Researcher: A loop phenylalanine, ringed by binder side chains, stands out on this target, an SRPBCC family protein from Archangium.

The target sequence is MIDMKRDVVSTTDREIILTRVYNAPRERVFEVWTKPEHISRWWGPHGFNTVTESMDVRPGGTWKYVMKHAEYGEFDNLITYREVVRPERLVYSHGTSTEVEQFHVTVTFEDQGGKTRLTMHSVWPSAEAFEEVRKFGVEKGGNETLDRLTEHLARLA

The starting minibinder, with three helices, is MSEELRELKRELARIAKRLRYAGSPFASAAINLFGFDFDASEVLEFVEMALRFLREGRLKLDPESRREVRRELERLRREIRRYMAEEEAERR

The two are predicted to dock like this:
Amino acid sequence: MIDMKRDVVSTTDREIILTRVYNAPRERVFEVWTKPEHISRWWGPHGFNTVTESMDVRPGGTWKYVMKHAEYGEFDNLITYREVVRPERLVYSHGTSTEVEQFHVTVTFEDQGGKTRLTMHSVWPSAEAFEEVRKFGVEKGGNETLDRLTEHLARLA
Amino acid sequence: MSEELRELKRELARIAKRLRYAGSPFASAAINLFGFDFDASEVLEFVEMALRFLREGRLKLDPESRREVRRELERLRREIRRYMAEEEAERR
Repeated sequence: MIDMKRDVVSTTDREIILTRVYNAPRERVFEVWTKPEHISRWWGPHGFNTVTESMDVRPGGTWKYVMKHAEYGEFDNLITYREVVRPERLVYSHGTSTEVEQFHVTVTFEDQGGKTRLTMHSVWPSAEAFEEVRKFGVEKGGNETLDRLTEHLARLA
Repeated sequence: MSEELRELKRELARIAKRLRYAGSPFASAAINLFGFDFDASEVLEFVEMALRFLREGRLKLDPESRREVRRELERLRREIRRYMAEEEAERR
């Protein structure tokens, strides 16, 4: 059965590729990914509020943020940017320090007739690493994040 | 969700934060667990995986911390199993 809910999932044994078409120019979509006043509003699962400690969007720079849940507490997070090509591409790593990568993500922003075709390509270091997190909703979490981006962009229009 | 399960999830959240600092490969899964309102069996699976990683030496913990985390995870596993058994017995 095919569900055409604006996403196409392609996987290998350690990769997830998610695709969306957003009704906004790519400069706008790139902006909401790279400005703390924006990304804090749509990032992460429901029930969490994101608070940015610092954000430096350049190769070698970091986004340090805290995800806060009223009942379950606070979770420090670190993203390290590897590539920043405005307005078309971001590459970043998730990890506990700038020298540790738990997985990395490539986000591309393609112009499509004034809209944006966004591709989010997540890669884990091994098939074992991917299998250990897959059952705990990482694909669903990625889709929810991209759905929340849709909602955020709609509020700006 | 019952208050008992909510308390068990709060206990797991404290342990999950510690596992994240110990280099857990499923650190993001802890956030998804609490964001997606997983049921007791899914919480139990997380605890079982954490215990397996601990047993296999895949977490960076000093010996005292390792004993403490193992003790807490084993206690939590027992409490979750008790909760699930009580919940099953009440279905009528």

Modeller: That residue is the target's Phe136. All structures and binding changes here are computed from predicted interfaces, not measured. Each mutant is built on, and compared with, the best design so far.

Researcher: What do the binder edits Pro25 to Asn and Ser28 to Asp do?

Modeller: The pair is predicted to be beneficial and is carried forward. Both positions only grazed the target before. Now Asn25, in a loop, hydrogen-bonds to target Gln102, and Asp28 in helix 2 rests against it.

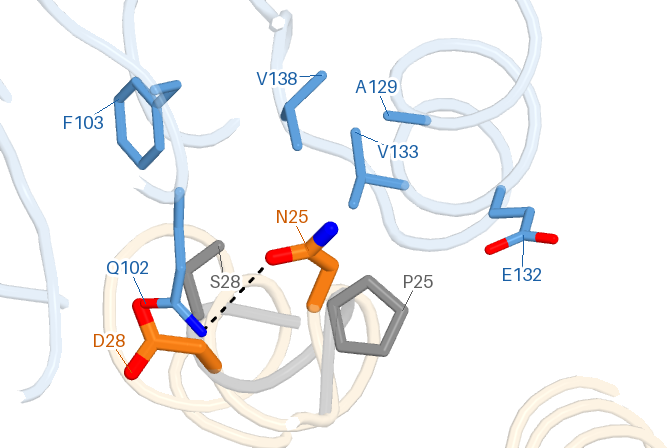
Pro25 to Asn and Ser28 to Asp near target Gln102, with old side chains gray, new ones orange and target residues blue. Each close-up shows one of several predicted models, with close polar atoms joined by dashes; the text follows the consensus of the predictions, so the two can differ.

Researcher: And Tyr21 to Asn, Asn25 back to Pro, Asn32 to His and Glu42 to Ile?

Modeller: Predicted to be neutral, so they are not kept. Hydrogen bonds to target Gln102 and Asn77 go, perhaps offset by His32 meeting target Gly137 and Val138, and Ile42 meeting Phe136.

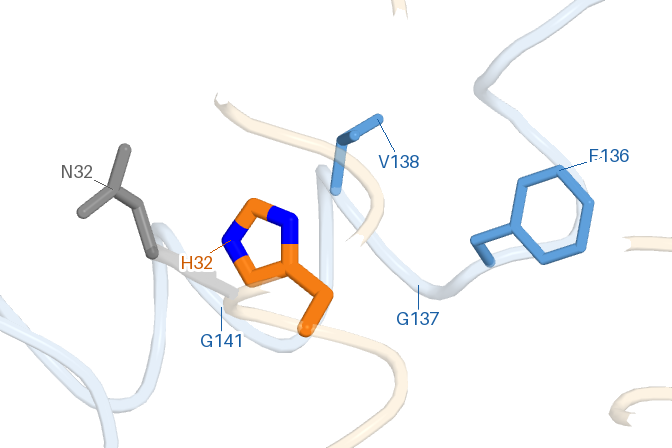
Asn32 to His beside target Gly137 and Val138, with the old binder laid onto the new pose.

Researcher: What about Arg20 to Trp, Tyr21 to Gly, Asn32 to His and Glu45 to Ala?

Modeller: This mutant is less likely to bind, by the model. Trp20 in helix 1 lies against target Phe75 but loses arginine's hydrogen bond to Asn77. Ala45 no longer reaches target Lys135.

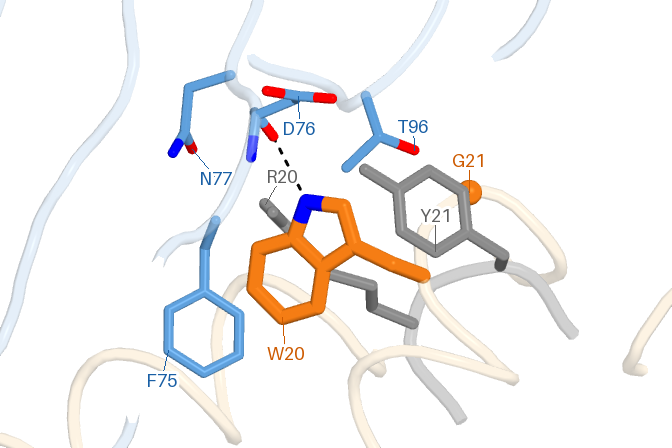
Arg20 to Trp and Tyr21 to Gly near target Phe75, Asp76, Asn77 and Thr96.

Researcher: Lys17 to Arg, Tyr21 to Gly and Asp62 to Ser?

Modeller: The set is predicted to be deleterious. Position 17 shifts its hydrogen bond from the target's Glu74 backbone to Tyr72's, while position 62 stays off the interface. Gly21 recurs here and may make its loop too flexible.

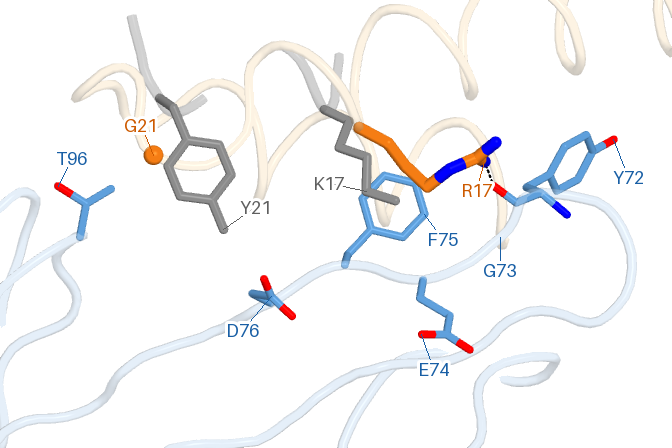
Lys17 to Arg and Tyr21 to Gly near target Tyr72, Glu74 and Thr96.

Researcher: How do Lys9 to Leu and Phe38 to Tyr fare?

Modeller: By the model, the mutant is much less likely to bind. Leu9 still touches target Tyr72, and Tyr38 adds a hydrogen bond to the Phe136 backbone. Binder Lys17 loses its bond to target Glu74, but the contacts hardly explain so large a drop.

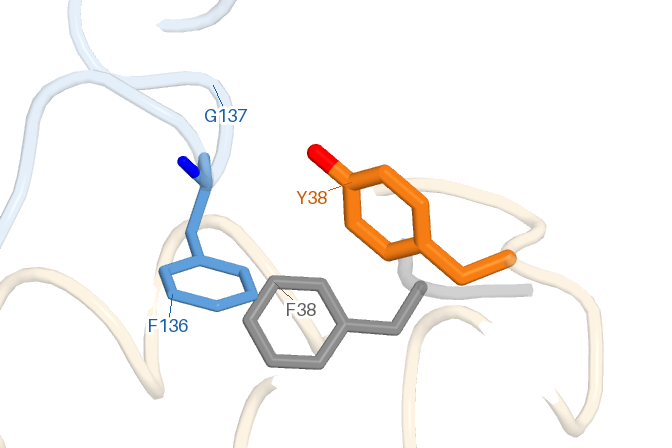
Phe38 to Tyr beside target Phe136 and Gly137.

Researcher: Suppose we combine Lys17 to Arg, Ala27 to Tyr, Phe38 to Tyr and Phe53 to Tyr?

Modeller: These are predicted to be beneficial, and all are carried forward. Tyr27 reaches target Phe75 and hydrogen-bonds to the Asp76 backbone, where alanine made no lasting contact. Arg17 bonds to the target's Tyr72 backbone, Tyr38 to Gly137's, and Tyr53 to Glu132. Tyrosine offers both a ring and a hydroxyl, which plausibly suits this mixed surface, though no edit earns the credit alone.

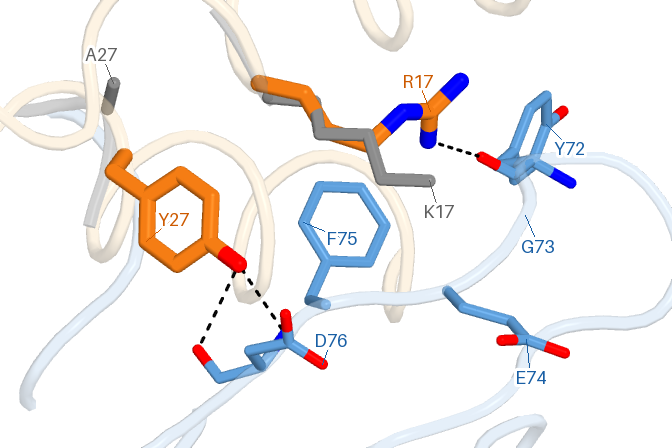
Lys17 to Arg and Ala27 to Tyr along target Tyr72 to Asp76.

Researcher: Then Arg17 to Phe, with Tyr38 back to Phe?

Modeller: A strongly deleterious pair, the model predicts. Neither phenylalanine side chain can replace the hydrogen bonds to the target's Tyr72 and Gly137 backbones, and position 17 also leaves target Phe75.

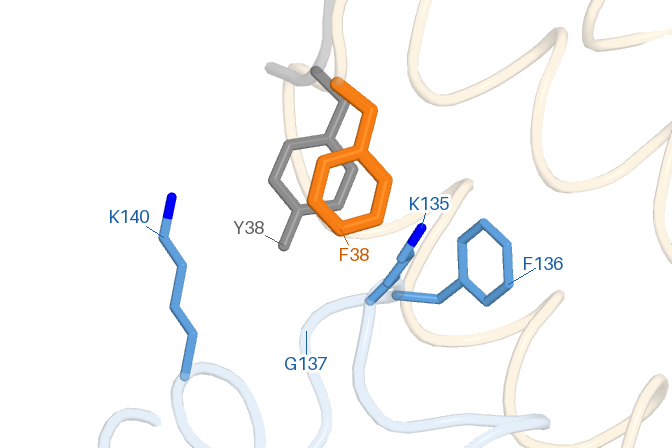
Tyr38 to Phe beside target Phe136 and Gly137.

Researcher: What of Ser24 to Asp and Arg58 to Lys?

Modeller: The mutant is far less likely to bind, by the model. Yet Asp24 adds a hydrogen bond to target Thr96, and Lys58 forms salt bridges with Glu128 and Glu132. Losses elsewhere, including binder Asn25's backbone bond to Glu132, may outweigh these.

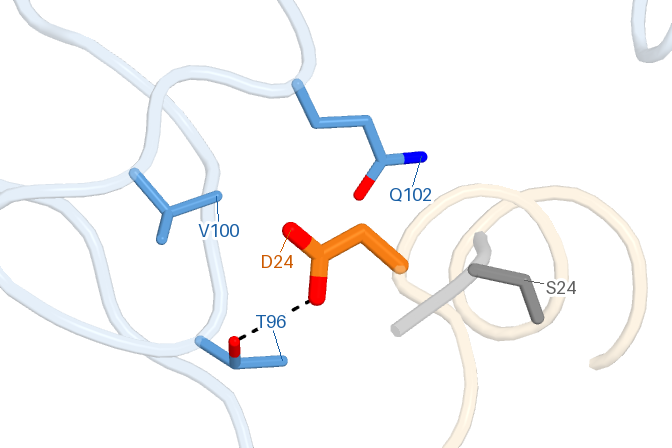
Ser24 to Asp near target Thr96 and Gln102, with the old binder laid onto the new pose.

Researcher: Arg6 to Met, Phe26 to Pro, Ala29 to Phe and Gly35 to Ala?

Modeller: Together they are predicted to be highly deleterious. Ala35 settles against target Pro45 and Phe48, but Met6 forfeits the salt bridge with Glu71, Pro26 leaves Glu132, and Phe29 loses Phe136. A ring may be too bulky at position 29.

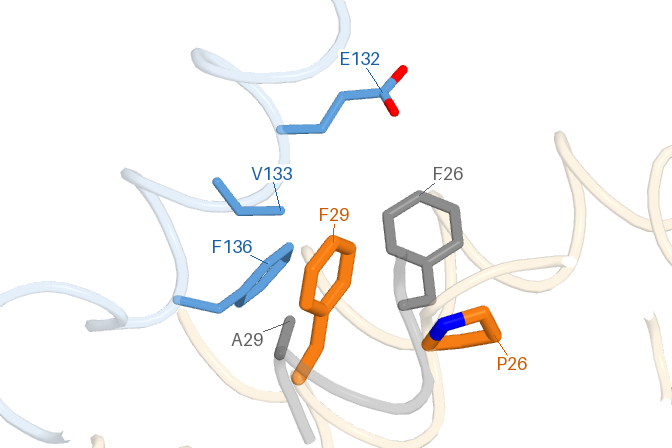
Ala29 to Phe and Phe26 to Pro near target Glu132, Val133 and Phe136.

Researcher: And Lys9 to Ala, Arg10 to His and Glu45 to Asp?

Modeller: The prediction is neutral, and the best design so far stands. Salt bridges to target Glu71 and Lys135 go, suggesting they are replaceable. His10 bonds to the Glu71 backbone instead, and Ala9 still touches target Tyr72.

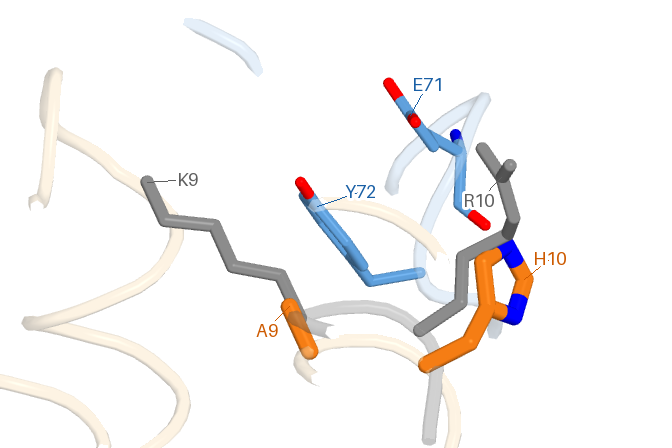
Arg10 to His and Lys9 to Ala beside target Glu71 and Tyr72.

Researcher: What happens with Asn25 to Tyr, Ala29 to Met, Tyr38 to Phe and Phe46 to Asn?

Modeller: The model makes binding much less likely. Tyr25 loses asparagine's hydrogen bonds to target Glu132, Met29 leaves Val133, and Phe38 leaves Gly137. Asn46 still touches target Phe136, but with a polar group replacing a ring.

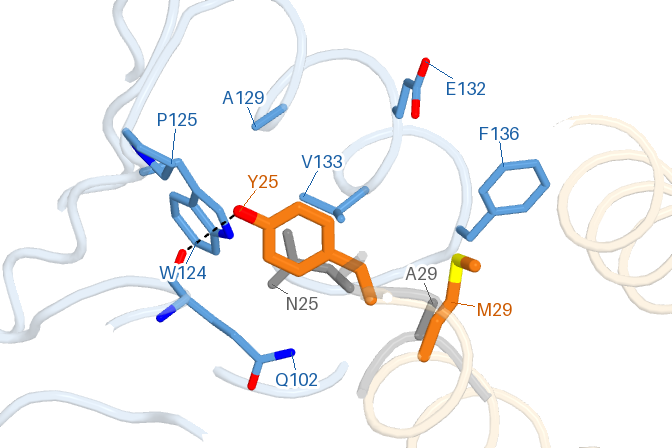
Asn25 to Tyr and Ala29 to Met near target Ala129, Glu132, Val133 and Phe136.

Researcher: Asn25 to Gln, Asn32 to Tyr and Tyr38 to Phe?

Modeller: This combination is predicted to be neutral and is set aside. Gln25 keeps the backbone bond to target Glu132 and extends to Gln102 and Trp124, while Tyr32 trades Gly137 for Val138. Phe38 has no lasting contact, so the hydroxyl there seems dispensable in this setting.

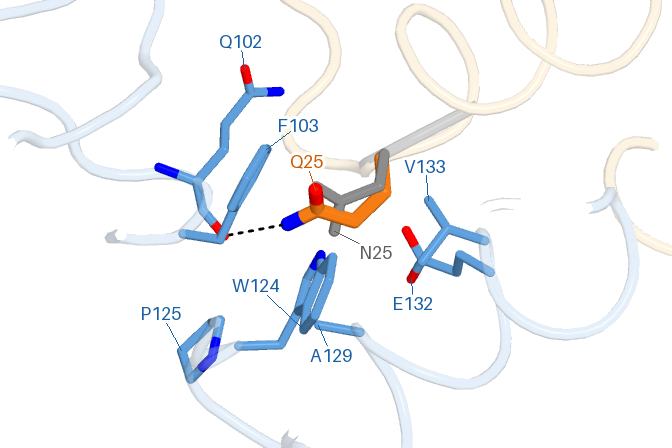
Asn25 to Gln among target Gln102, Trp124, Glu132 and Val133.

Researcher: How about Phe26 to Asp, Ile31 to Val, Tyr38 to Thr and Arg58 to Leu?

Modeller: Far less likely to bind, by the model. Val31 retains target Phe48, Met67 and Phe75, but Thr38 and Leu58 are out of contact. Asp26 moves from target Glu132 to Val133, possibly through charge repulsion.

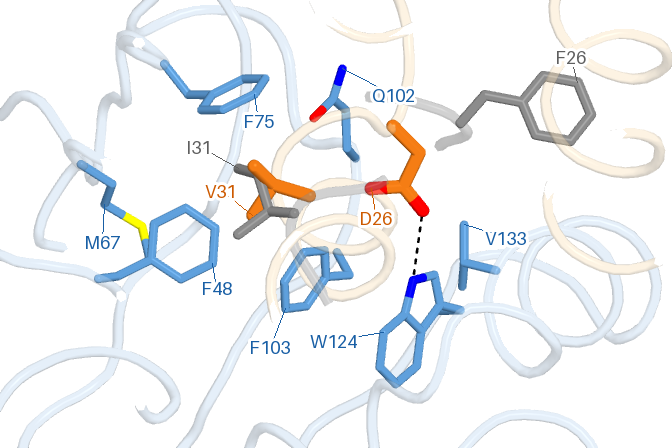
Ile31 to Val and Phe26 to Asp near target Phe48, Met67, Phe75 and Val133.

Researcher: Phe26 to Leu, Leu33 to Val and Arg58 to Met?

Modeller: These come out neutral in the prediction and are not kept. Leu26 loosens from target Glu132 as Val33 closes on Phe136. Met58, like the arginine, only brushes target Glu128.

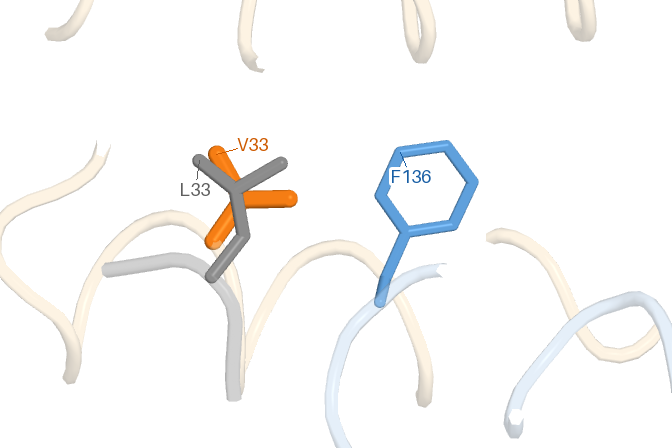
Leu33 to Val beside target Phe136.

Researcher: What do Asn32 to Phe, Phe34 to Leu and Phe36 to Gly do?

Modeller: The mutant is more likely to bind, by the model, and becomes the best design so far. Phe32 extends beyond target Gly137 to Val138 and Gly141, where glycines presumably leave room for a ring. Leu34 keeps target Phe48, Tyr72 and Phe75. Gly36 surrenders its predecessor's packing, but binder Leu33 gains a backbone-to-backbone hydrogen bond with Phe136, perhaps because the helix sits closer.

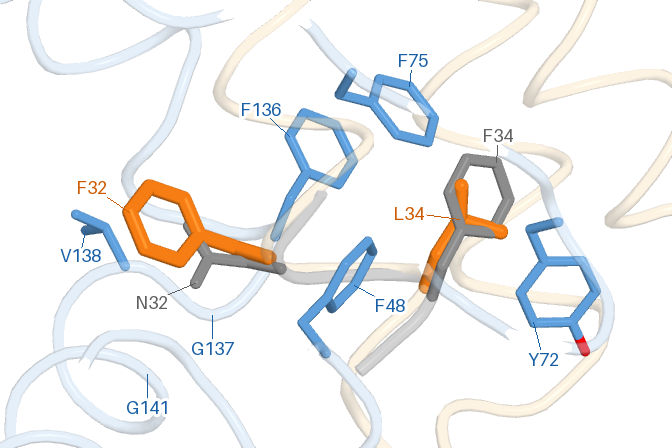
Phe34 to Leu and Asn32 to Phe near target Phe48, Tyr72, Phe75, Val138 and Gly141.

Researcher: And Arg20 to Gln, Phe32 to Leu, Phe46 to Tyr and Met49 to Leu?

Modeller: A neutral set, the model predicts, so it is left behind. Gln20 loses the salt bridge with target Asp76 but keeps the backbone bond. Leu32 still covers target Gly137 and Val138. Tyr46 stays against Phe136, while Leu49 draws back.

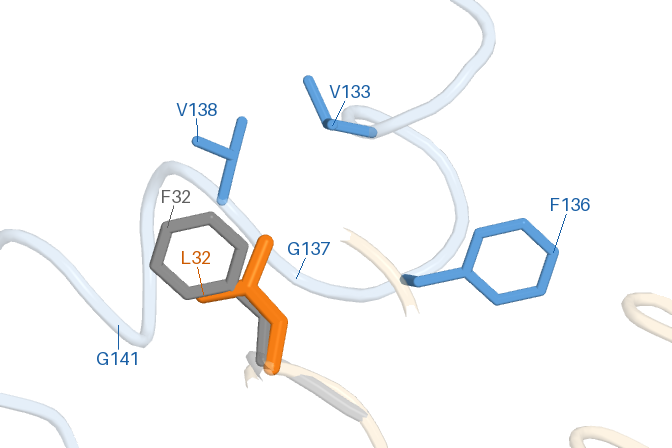
Phe32 to Leu near target Val133, Gly137, Val138 and Gly141.

Researcher: Ser24 to Tyr and Leu34 to Met?

Modeller: The pair is predicted to be deleterious. Tyr24 spreads over target Gly95, Thr96 and Gln102 but loses the backbone bond to Gln102. Met34 lets go of target Phe75.

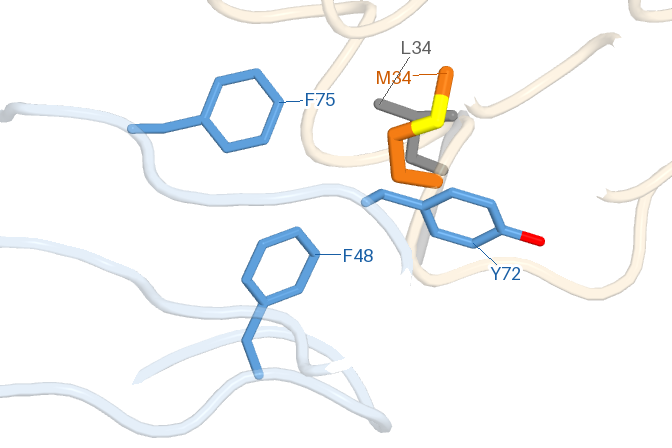
Leu34 to Met beside target Phe48, Tyr72 and Phe75.

Researcher: Which design is best overall?

Modeller: The one that gains Phe32, Leu34 and Gly36, retaining Arg17, Asn25, Tyr27, Asp28, Tyr38 and Tyr53. Its predicted interface is confident, and by the model it is far more likely to bind than the start.

Its sequence is MSEELRELKRELARIARRLRYAGSNFYDAAIFLLGGDYDASEVLEFVEMALRYLREGRLKLDPESRREVRRELERLRREIRRYMAEEEAERR

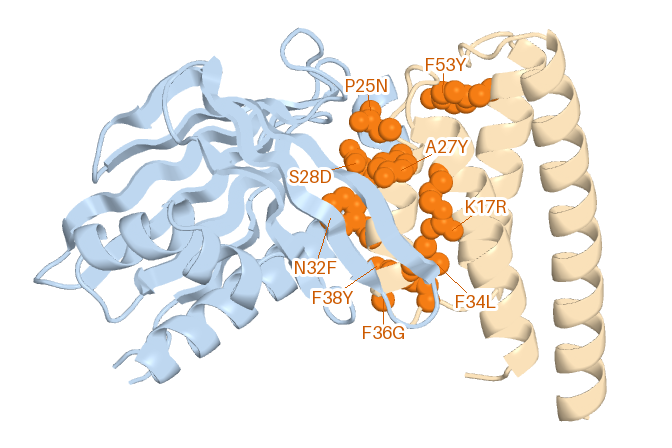
The final complex, with the target pale blue, the binder pale orange and side chains that differ from the start as orange spheres.

Researcher: What does this target want from a binder?

Modeller: The predictions favor nonpolar cover for two patches. Binder Ala29, Leu33, Phe46 and Met49 surround target Phe136, with Phe or Leu at 32 over Gly137 and Val138. Binder Tyr27, Ile31 and Leu34 meet the patch around target Phe75.

Hydrogen bonds line the edges: binder Arg17, Arg20 and Tyr27 engage the target's Tyr72 and Asp76 backbones, while an amide residue at 25 and Tyr53 engage Glu132. Individual salt bridges appear less important.

Since the edits come in groups, the cautions are inferences. The predictions favor keeping Ser24 and a small residue at 29, and avoiding Phe at 17, Gly at 21, and Pro or Asp at 26.